A minibinder against a 4Fe-4S dicluster domain-containing protein

The target is a 4Fe-4S dicluster domain-containing protein from Roseobacteraceae, possibly one domain of a longer chain. Proteins of this family typically use cysteine-rich motifs to hold two iron-sulfur clusters. The binder is a helical protein of 86 residues. Everything here is computed: the structures are models, and each effect on binding is a prediction, not a measurement.

Target sequence: MLHTDDHTTDDHTPPDPLPTARRRPPRPPGARSEDGLAARCTGCGDCVSVCPASILSLDPDGYPVLRGADRCGHCGLCADVCMFGAIELTARTRAGLALVMAIERGMSRHPGEG
Starting binder sequence: NREARRIQRRYFRSLHRIIREIYRRNPELARRIRREIKPRFREIMDDPEYARRFERLAKSGNIREYARFLEEIHNEMMEVIERILQ

The predicted pose of the binder on its target:
């Protein structure tokens, strides 16, 4: 369905219009810009396979699309598996990944902080 | 553009298969990949010359030259794996 009937504003501006001019697909947390994805994402699908919530898929060009961002646990696994840095750790997903790694080791060895 | 994207995906397929097998079979090697190999891959991809060559070659229409560029990168990455895991 394609329909774009909204008029742009003239001199009296309502609240900011919906920024749909660039319909960027939702990307996993930490994904680089579209240019960065083009240079670094090889379309391998490992981020899709590793997502515990199964909320990632590849679009027809092989780039990751996030569906159901509310279900993202910010675990950092998609960034961790991305060997070329198309998806980067953020501060939140770095913390999530540290927790995931501590659980995998079966030891509570993350940096303790009192 | 589409053919360049298809070649990009094809040339790295075997590298990703190797990494995926390691993650699946050997958690200790998976940890080494995260700590030792991935930073070296990132250094390659973070080099500004990589971005410039990629942009020029991916848009050039010269598929053979683009493929040689990707093969160079892939081989460099394979050498990183071999050197570190040896």
């Amino acid at each position: 369905m394609l329909h774009t009937d909204d008029h742009t504003t003239d001199d009296h501006t309502p609240p900011d219009p919906l920024p749909t001019a660039r319909r960027r697909p939702p990307r996993p947390p930490g994904a680089r810009s579209e240019d960065g994805l083009a240079a670094r994402c090889t379309g391998c699908g490992d981020c899709v396979s590793v997502c515990p919530a199964s909320i990632l898929s590849l679009d027809p060009d092989g780039y990751p699309v996030l569906r159901g961002a509310d279900r993202c646990g910010h675990c950092g696994l998609c960034a961790d598996v991305c060997m070329f840095g198309a998806i980067e750790l953020t501060a939140r997903t770095r913390a999530g990944l540290a927790l995931v790694m501590a659980i995998e080791r079966g030891m509570s060895r993350h940096p303790g902080e009192g | 553009n589409r053919e360049a994207r298809r070649i990009q995906r094809r040339y790295f397929r075997s590298l990703h298969r190797i990494i995926r097998e390691i993650y699946r079979r050997n958690p200790e090697l998976a940890r080494r990949i995260r700590r030792e190999i991935k930073p070296r891959f990132r250094e390659i991809m973070d080099d500004p010359e990589y971005a410039r060559r990629f942009e020029r070659l991916a848009k050039s229409g010269n598929i053979r030259e683009y493929a040689r560029f990707l093969e160079e990168i892939h081989n460099e990455m394979m050498e990183v794996i071999e050197r570190i895991l040896q």

The starting design lays helices 1 and 2 across the target, with helix 3 at one edge and a single residue of helix 4, M77, reaching the target's F84. The center is greasy: the binder's F12, L15, I19, F41 and M45 gather around the target's M83 and F84. Polar contacts surround it. On helix 1, R5 hydrogen-bonds to the backbone of the target's C41, D61 and G62, Q8 does the same at A38, H16 bonds to T42, and R20 forms a salt bridge with D46. On helix 2, R34 pairs with the target's D80, K38 bonds to the backbone of A79 and D80, R42 pairs with E88, and the binder's own D46 pairs with the target's R32 and R40. On helix 3, Y50 bonds to the backbone of A39, and F54 rests on A38 and A39. This is the first working design.

The first mutant carries F41I, on helix 2. In the working design, F41 lies against the target's M83 and F84, part of the greasy center. F41I versus the working design: weaker, by prediction. I41 still rests on the same two target residues, so the contacts don't explain the loss. F41 stays.

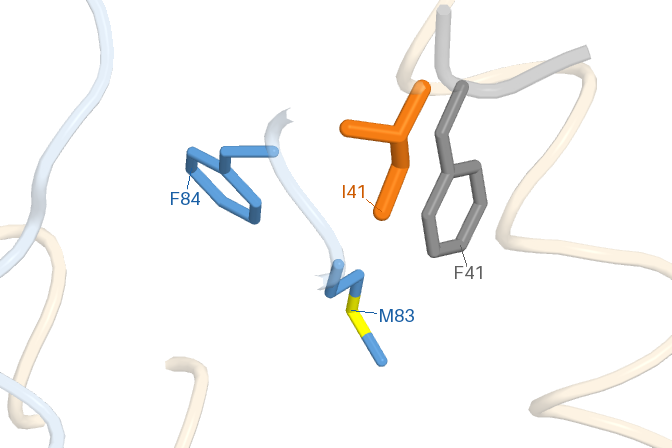
Close-up of F41I, with the old side chain in gray, the new one in orange and the target's M83 and F84 in blue. Each close-up shows one of several predicted models, with close polar atoms joined by dashes; only those that persist from model to model count as bonds in the text.

The next mutant combines R9Q on helix 1 with F54L on helix 3. R9 only skims a patch of the target running from T42 and G43 to L58, P60, D61 and G62, while F54 sits on A38 and A39. The binder is changed at both places, and what follows for binding is a predicted impairment. Q9 still makes only light contact, L54 keeps A39 but not A38, and the backbone of M45 loses its hydrogen bond to the target's R40. The smaller, non-aromatic side chain at 54 may cover less of the alanine surface, but the two substitutions can't be separated here. The working design is unchanged.

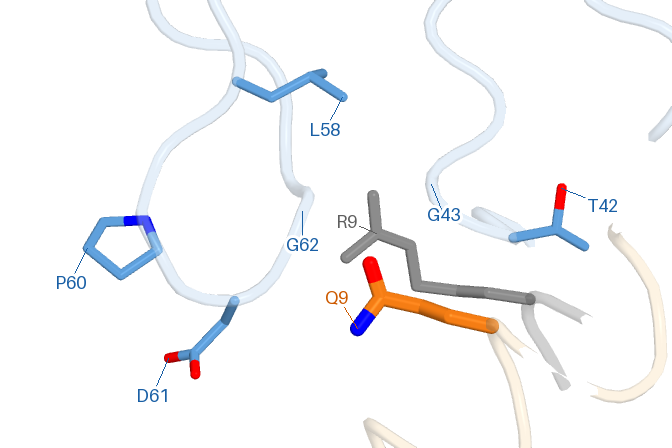
Close-up of R9Q, with the target's T42, G43, L58, P60, D61 and G62.

A58M comes next, on helix 3, at a position where the alanine has no steady contact with the target. In this mutant, recognition of the target is predicted to be poorer. M58 doesn't reach the target either. Elsewhere, Q8 gains a hydrogen bond to the backbone of the target's C41 and M45 settles on R40, while R42 no longer rests on G85. That mix doesn't account for the result, and A58 is kept.

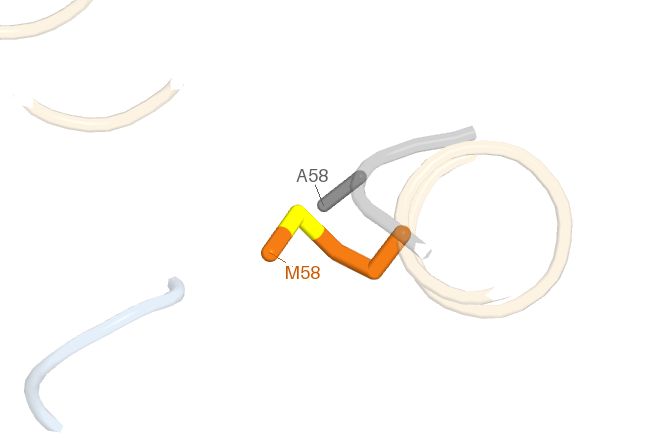
Close-up of A58M, with the old binder laid onto the new pose and no target residue close enough to be drawn.

The next mutant pairs R20Q on helix 1 with I33M on helix 2. R20 holds the target's D46 in a salt bridge; I33 has no steady contact. Carrying both, the complex appears much less stable than the working design in the model. Q20 merely grazes D46, and M33 still finds no steady partner. The binder shifts on the target: R5 loses its bonds to the backbone of C41 and G62 and Q8 its bond to A38, while R9 bonds to the backbone of D61 and H16 to D46. An uncharged glutamine can't replace the salt bridge, which probably contributes, though I33M was changed too. Neither is carried forward.

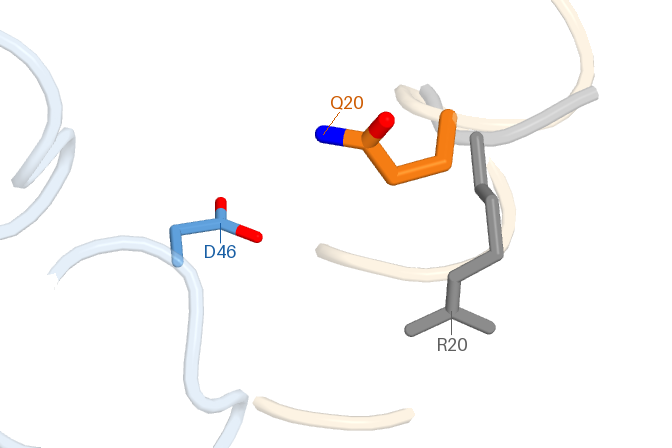
Close-up of R20Q, with the old binder laid onto the new pose and the target's D46 drawn.

Q8V and Y23F, both on helix 1, are made together. Q8 hydrogen-bonds to the backbone of the target's A38; Y23 has no steady contact. The double mutant versus the working design: much weaker, as predicted. V8 sits on T42, and F23 remains without a steady contact. L15 and H16 now touch M83 and I37 touches F84, but R5 loses its bond to G62, F41 leaves M83 and R42 leaves G85. Valine's side chain can't hydrogen-bond, a likely part of the cost, although this pair alone can't assign it. The working design stands.

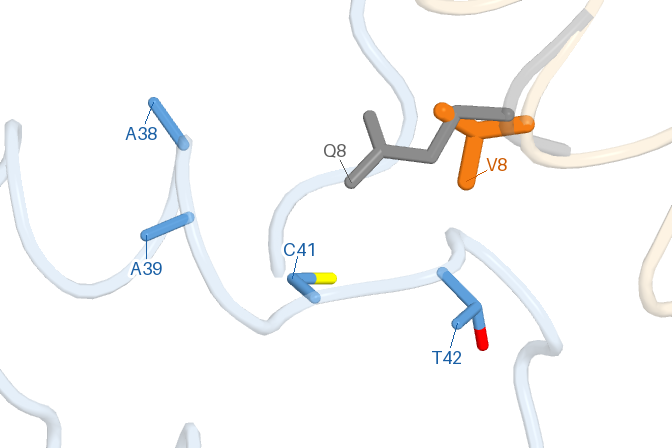
Close-up of Q8V from the double mutant with Y23F, showing the target's A38, A39, C41 and T42.

On helix 2, K38Y and M45V come as a pair. K38 bonds to the backbone of the target's A79 and D80 and lies along M83; M45 rests on F84 while its backbone bonds to R40. The binder is changed by both, and what follows is a large predicted impairment. Y38 turns to F84 and G85 and bonds to E88, V45 only brushes A39 and R40, and the whole binder moves. Q8 trades its bond at A38 for one at the backbone of C41, and F41 loses M83. Tyrosine lacks lysine's positive charge, and valine is shorter than methionine; either could matter, and the pair doesn't say which. Both are dropped.

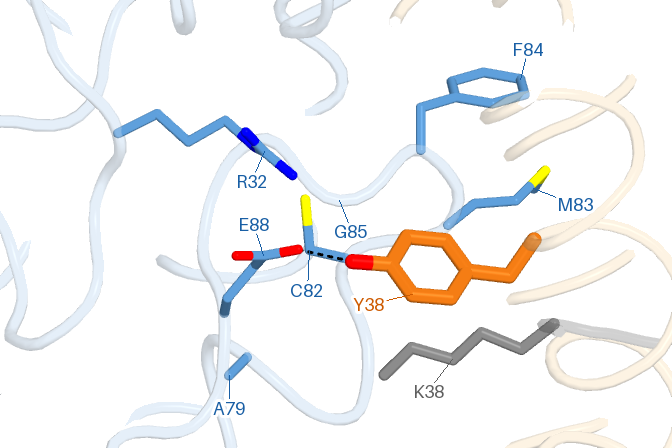
Close-up of K38Y, with the target's R32, A79, C82, M83, F84, G85 and E88.

Y50L follows, on helix 3. Y50 both rests on the target's A39 and hydrogen-bonds to its backbone. In the mutant, recognition of the target is predicted to be far poorer. L50 has no steady contact, and the backbone bond from M45 to R40 goes too. R34 gains a salt bridge with the target's D46, without rescuing the prediction. Leucine has no polar group to replace the tyrosine's hydrogen bond, which is the likeliest reason. Y50 remains.

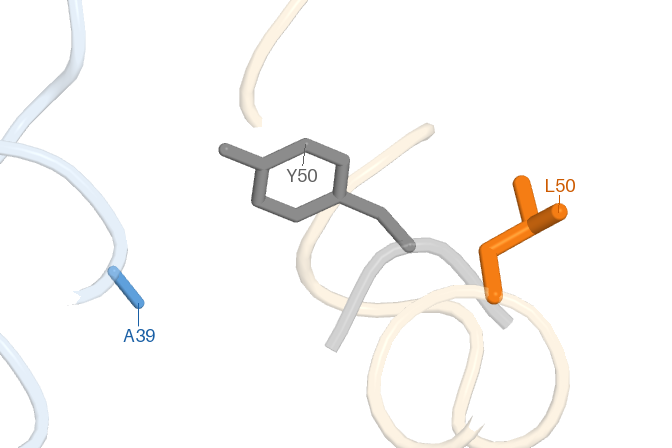
Close-up of Y50L, with the target's A39.

The same position is then changed to tryptophan, Y50W, again starting from the tyrosine that bonds to and rests on A39. Carrying Y50W, the complex appears less stable than the working design in the model, though the drop is smaller than with leucine. W50 only skims A39, and the hydrogen bond is gone. A larger aromatic ring evidently doesn't make up for that bond, if the bond is indeed what counts. Tyrosine is retained.

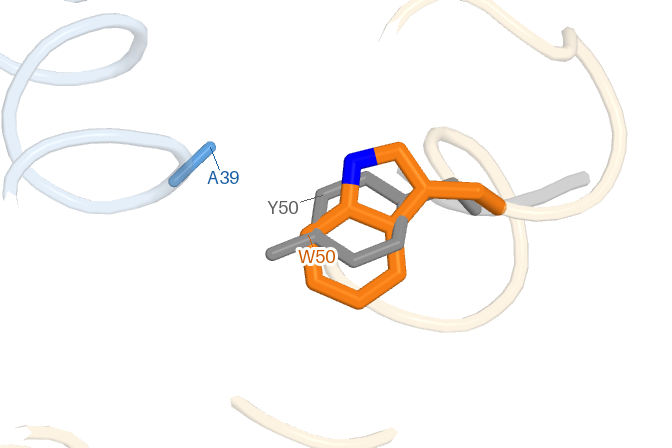
Close-up of Y50W, with the target's A39.

Q8V returns, this time alone, so that the glutamine's bond to the backbone of A38 is the only one directly replaced. Q8V versus the working design: much weaker, by prediction. V8 again sits on T42, R5 again loses its bond to G62, F41 leaves M83 and H16 leaves F84, while L15 and H16 pick up M83 and I37 picks up F84. Valine alone is thus enough for a large predicted loss, consistent with a need for a polar side chain here. Q8 stays.

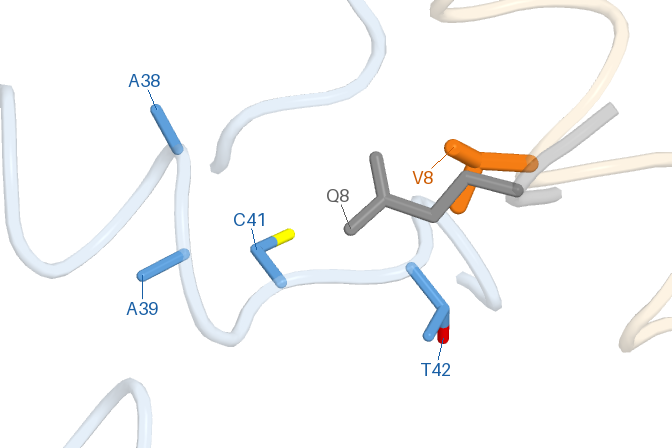
Close-up of Q8V alone, with the target's A38, A39, C41 and T42.

R9I revisits helix 1, where the arginine lightly touches the stretch from T42 and G43 through L58 and P60 to D61 and G62. The binder is changed by this one substitution, and what follows for binding is a predicted enhancement. I9 also makes only light contact, with T42, D61 and G62, and M45 now rests on the target's R40. The arginine had no firm polar partner, so a greasy side chain may cost less to bury at this edge, but the contacts offer only thin support. R9I is carried forward, and the working design now has I9.

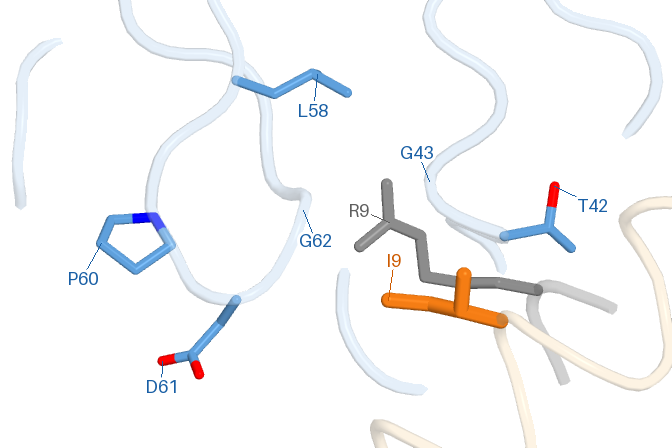
Close-up of R9I, with the target's T42, G43, L58, P60, D61 and G62.

On this new background, R5P on helix 1 is joined by I33L on helix 2. R5 bonds to the backbone of the target's C41, D61 and G62 and to Y63, and lies against C41 and Y63; I33 just reaches M83. In the double mutant, recognition of the target is predicted to be far poorer, and the model can't place the binder reliably, so no new contacts can be read. Proline disrupts helices and has no charged or hydrogen-bonding side chain, which makes it the more plausible culprit, though I33L isn't cleared. The working design keeps R5 and I33.

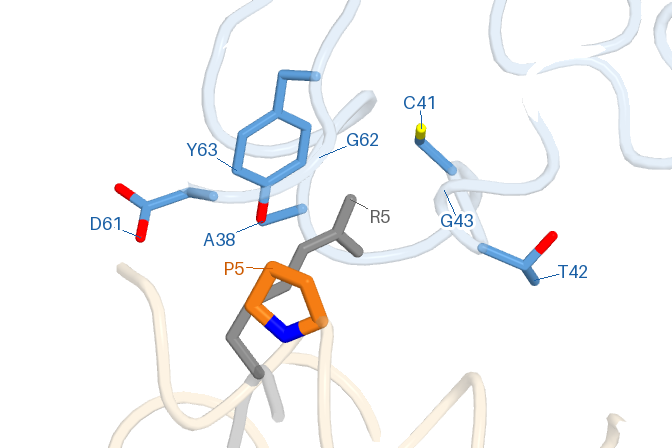
Close-up of R5P, with the variant laid onto the earlier design's pose and the target's A38, C41, T42, G43, D61, G62 and Y63.

F54R puts a charge on helix 3 where the phenylalanine rests on the target's A38 and A39. Carrying F54R, the complex appears less stable than the working design, as modelled. R54 keeps A39 but not A38, and the neighboring Y50 loses its hydrogen bond to the backbone of A39. A charged side chain probably suits this small, apolar alanine surface poorly. F54 is kept.

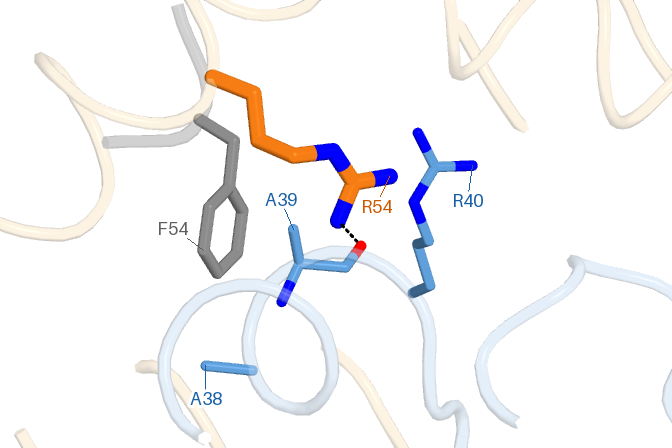
Close-up of F54R, with the target's A38, A39 and R40.

I37V and F41I, both on helix 2, are made together. I37 just reaches the target's M83, while F41 rests on M83 and F84. The pair versus the working design: stronger, by prediction. V37 has no steady contact, and I41 lies on the same M83 and F84 as the phenylalanine did. F41I alone was predicted to weaken the starting design, so the gain may depend on V37, on I9 or on both; the contacts don't settle it. Both substitutions are carried forward, alongside I9.

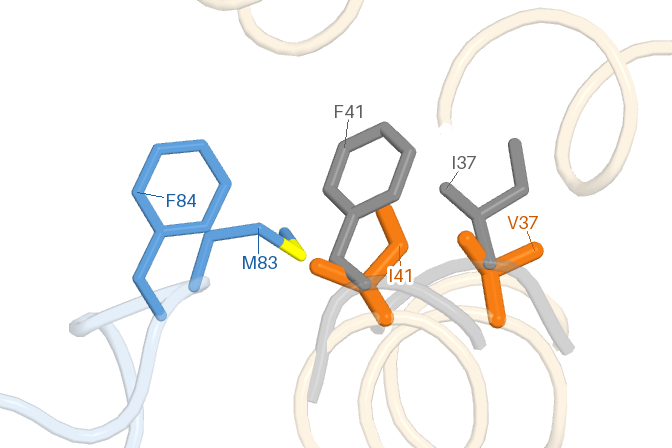
Close-up of F41I and I37V, with the target's M83 and F84.

R17E reverses a charge on helix 1, at a position with no steady contact with the target. The binder is changed by this alone, and what follows is no clear net effect, by prediction. E17 makes no steady contact either, which fits a side chain lying outside the interface. With nothing gained, R17 remains in the working design.

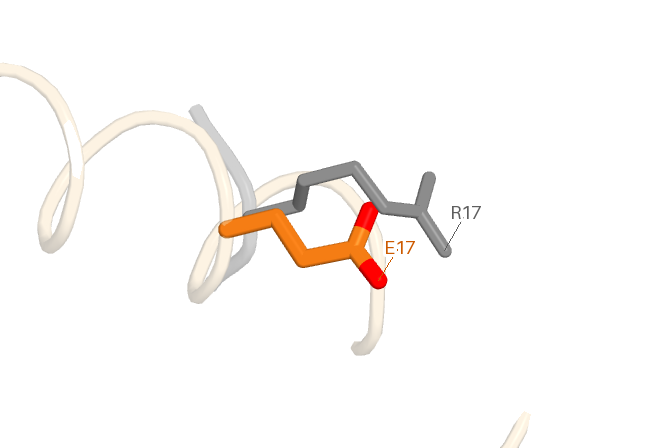
Close-up of R17E, with no target residue close enough to be drawn.

K38R on helix 2 and F54Y on helix 3 are combined next. K38 now forms a salt bridge with the target's D80, bonds to its backbone and lies along M83; F54 rests on A38 and A39. In the double mutant, recognition of the target is predicted to be poorer. R38 reproduces all of the lysine's contacts, and Y54 keeps both alanines while adding a hydrogen bond to the backbone of A38. On contacts alone this should do no harm, so the loss is unexplained. Neither substitution is kept.

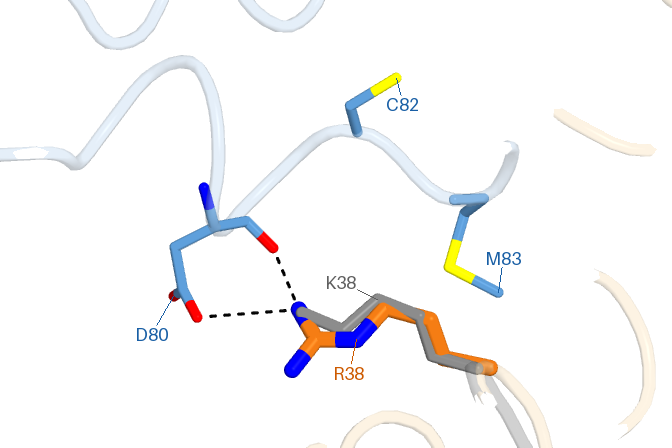
Close-up of K38R, with the target's D80, C82 and M83.

F54Y appears again, now with A58M, also on helix 3. F54 covers A38 and A39 as before, and A58 has no steady contact. Carrying both, the complex appears less stable than the working design in the model. Y54 bonds to the backbone of A38 but rests only on A39, and M58 still doesn't reach the target. Farther off, L15 leaves F84, K38 loses its salt bridge with D80, and the binder's D46 loses the one with R32. Those losses fit the prediction, but which substitution causes them is unclear. The working design is unchanged.

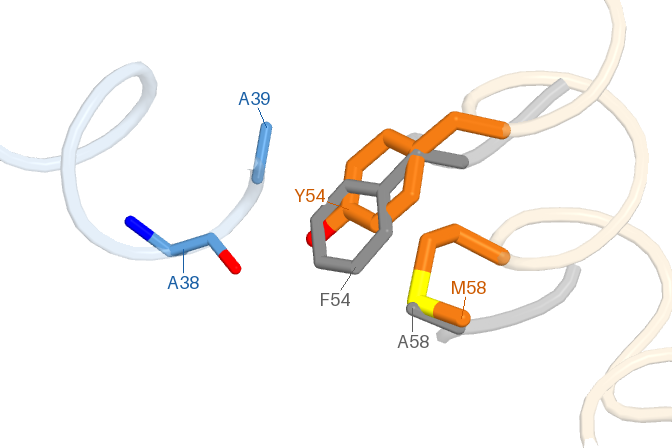
Close-up of F54Y and A58M, with the target's A38 and A39.

The best design overall is therefore the starting binder with R9I, I37V and F41I, predicted to bind better than the start.

Final binder sequence: NREARRIQIRYFRSLHRIIREIYRRNPELARRIRREVKPRIREIMDDPEYARRFERLAKSGNIREYARFLEEIHNEMMEVIERILQ

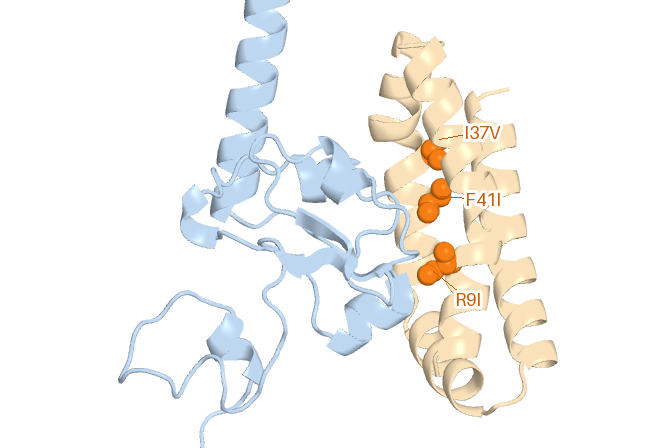
The whole final complex, with the target in pale blue, the binder in pale orange and the side chains that differ from the start as orange spheres.

What this target wants, as far as the predictions go, is a greasy center with well-placed polar contacts around it. The target's M83 and F84 call for apolar side chains, supplied by the binder's F12, L15, I19, M45, M77 and position 41. At 41, isoleucine is favored only in company with V37 and I9; alone on the starting design it is not. The target's exposed backbone near A38 and A39 favors side chains that can hydrogen-bond: glutamine at 8, where valine is costly even alone, and tyrosine at 50, where both leucine and tryptophan lose out. Position 54 favors phenylalanine over arginine; leucine and tyrosine also fare worse there, but only alongside other changes.

The target's acidic D46 and D80 suit basic partners, R20 for the first and R34 and K38 for the second, while its basic R32 and R40 suit the binder's D46. The evidence at 20 and 38 comes from paired substitutions, and R34 and the binder's D46 are never varied. R5 looks valuable for its many bonds, and a proline there is best avoided, though it was tried only with I33L. At the lightly touching position 9, isoleucine is favored over arginine. Position 17 seems free to vary, but lack of contact is no guarantee of freedom: A58M is predicted to weaken binding without touching the target. Above all, the predictions favor keeping the polar contacts that hold the binder in place, since new greasy contacts elsewhere don't make up for losing them.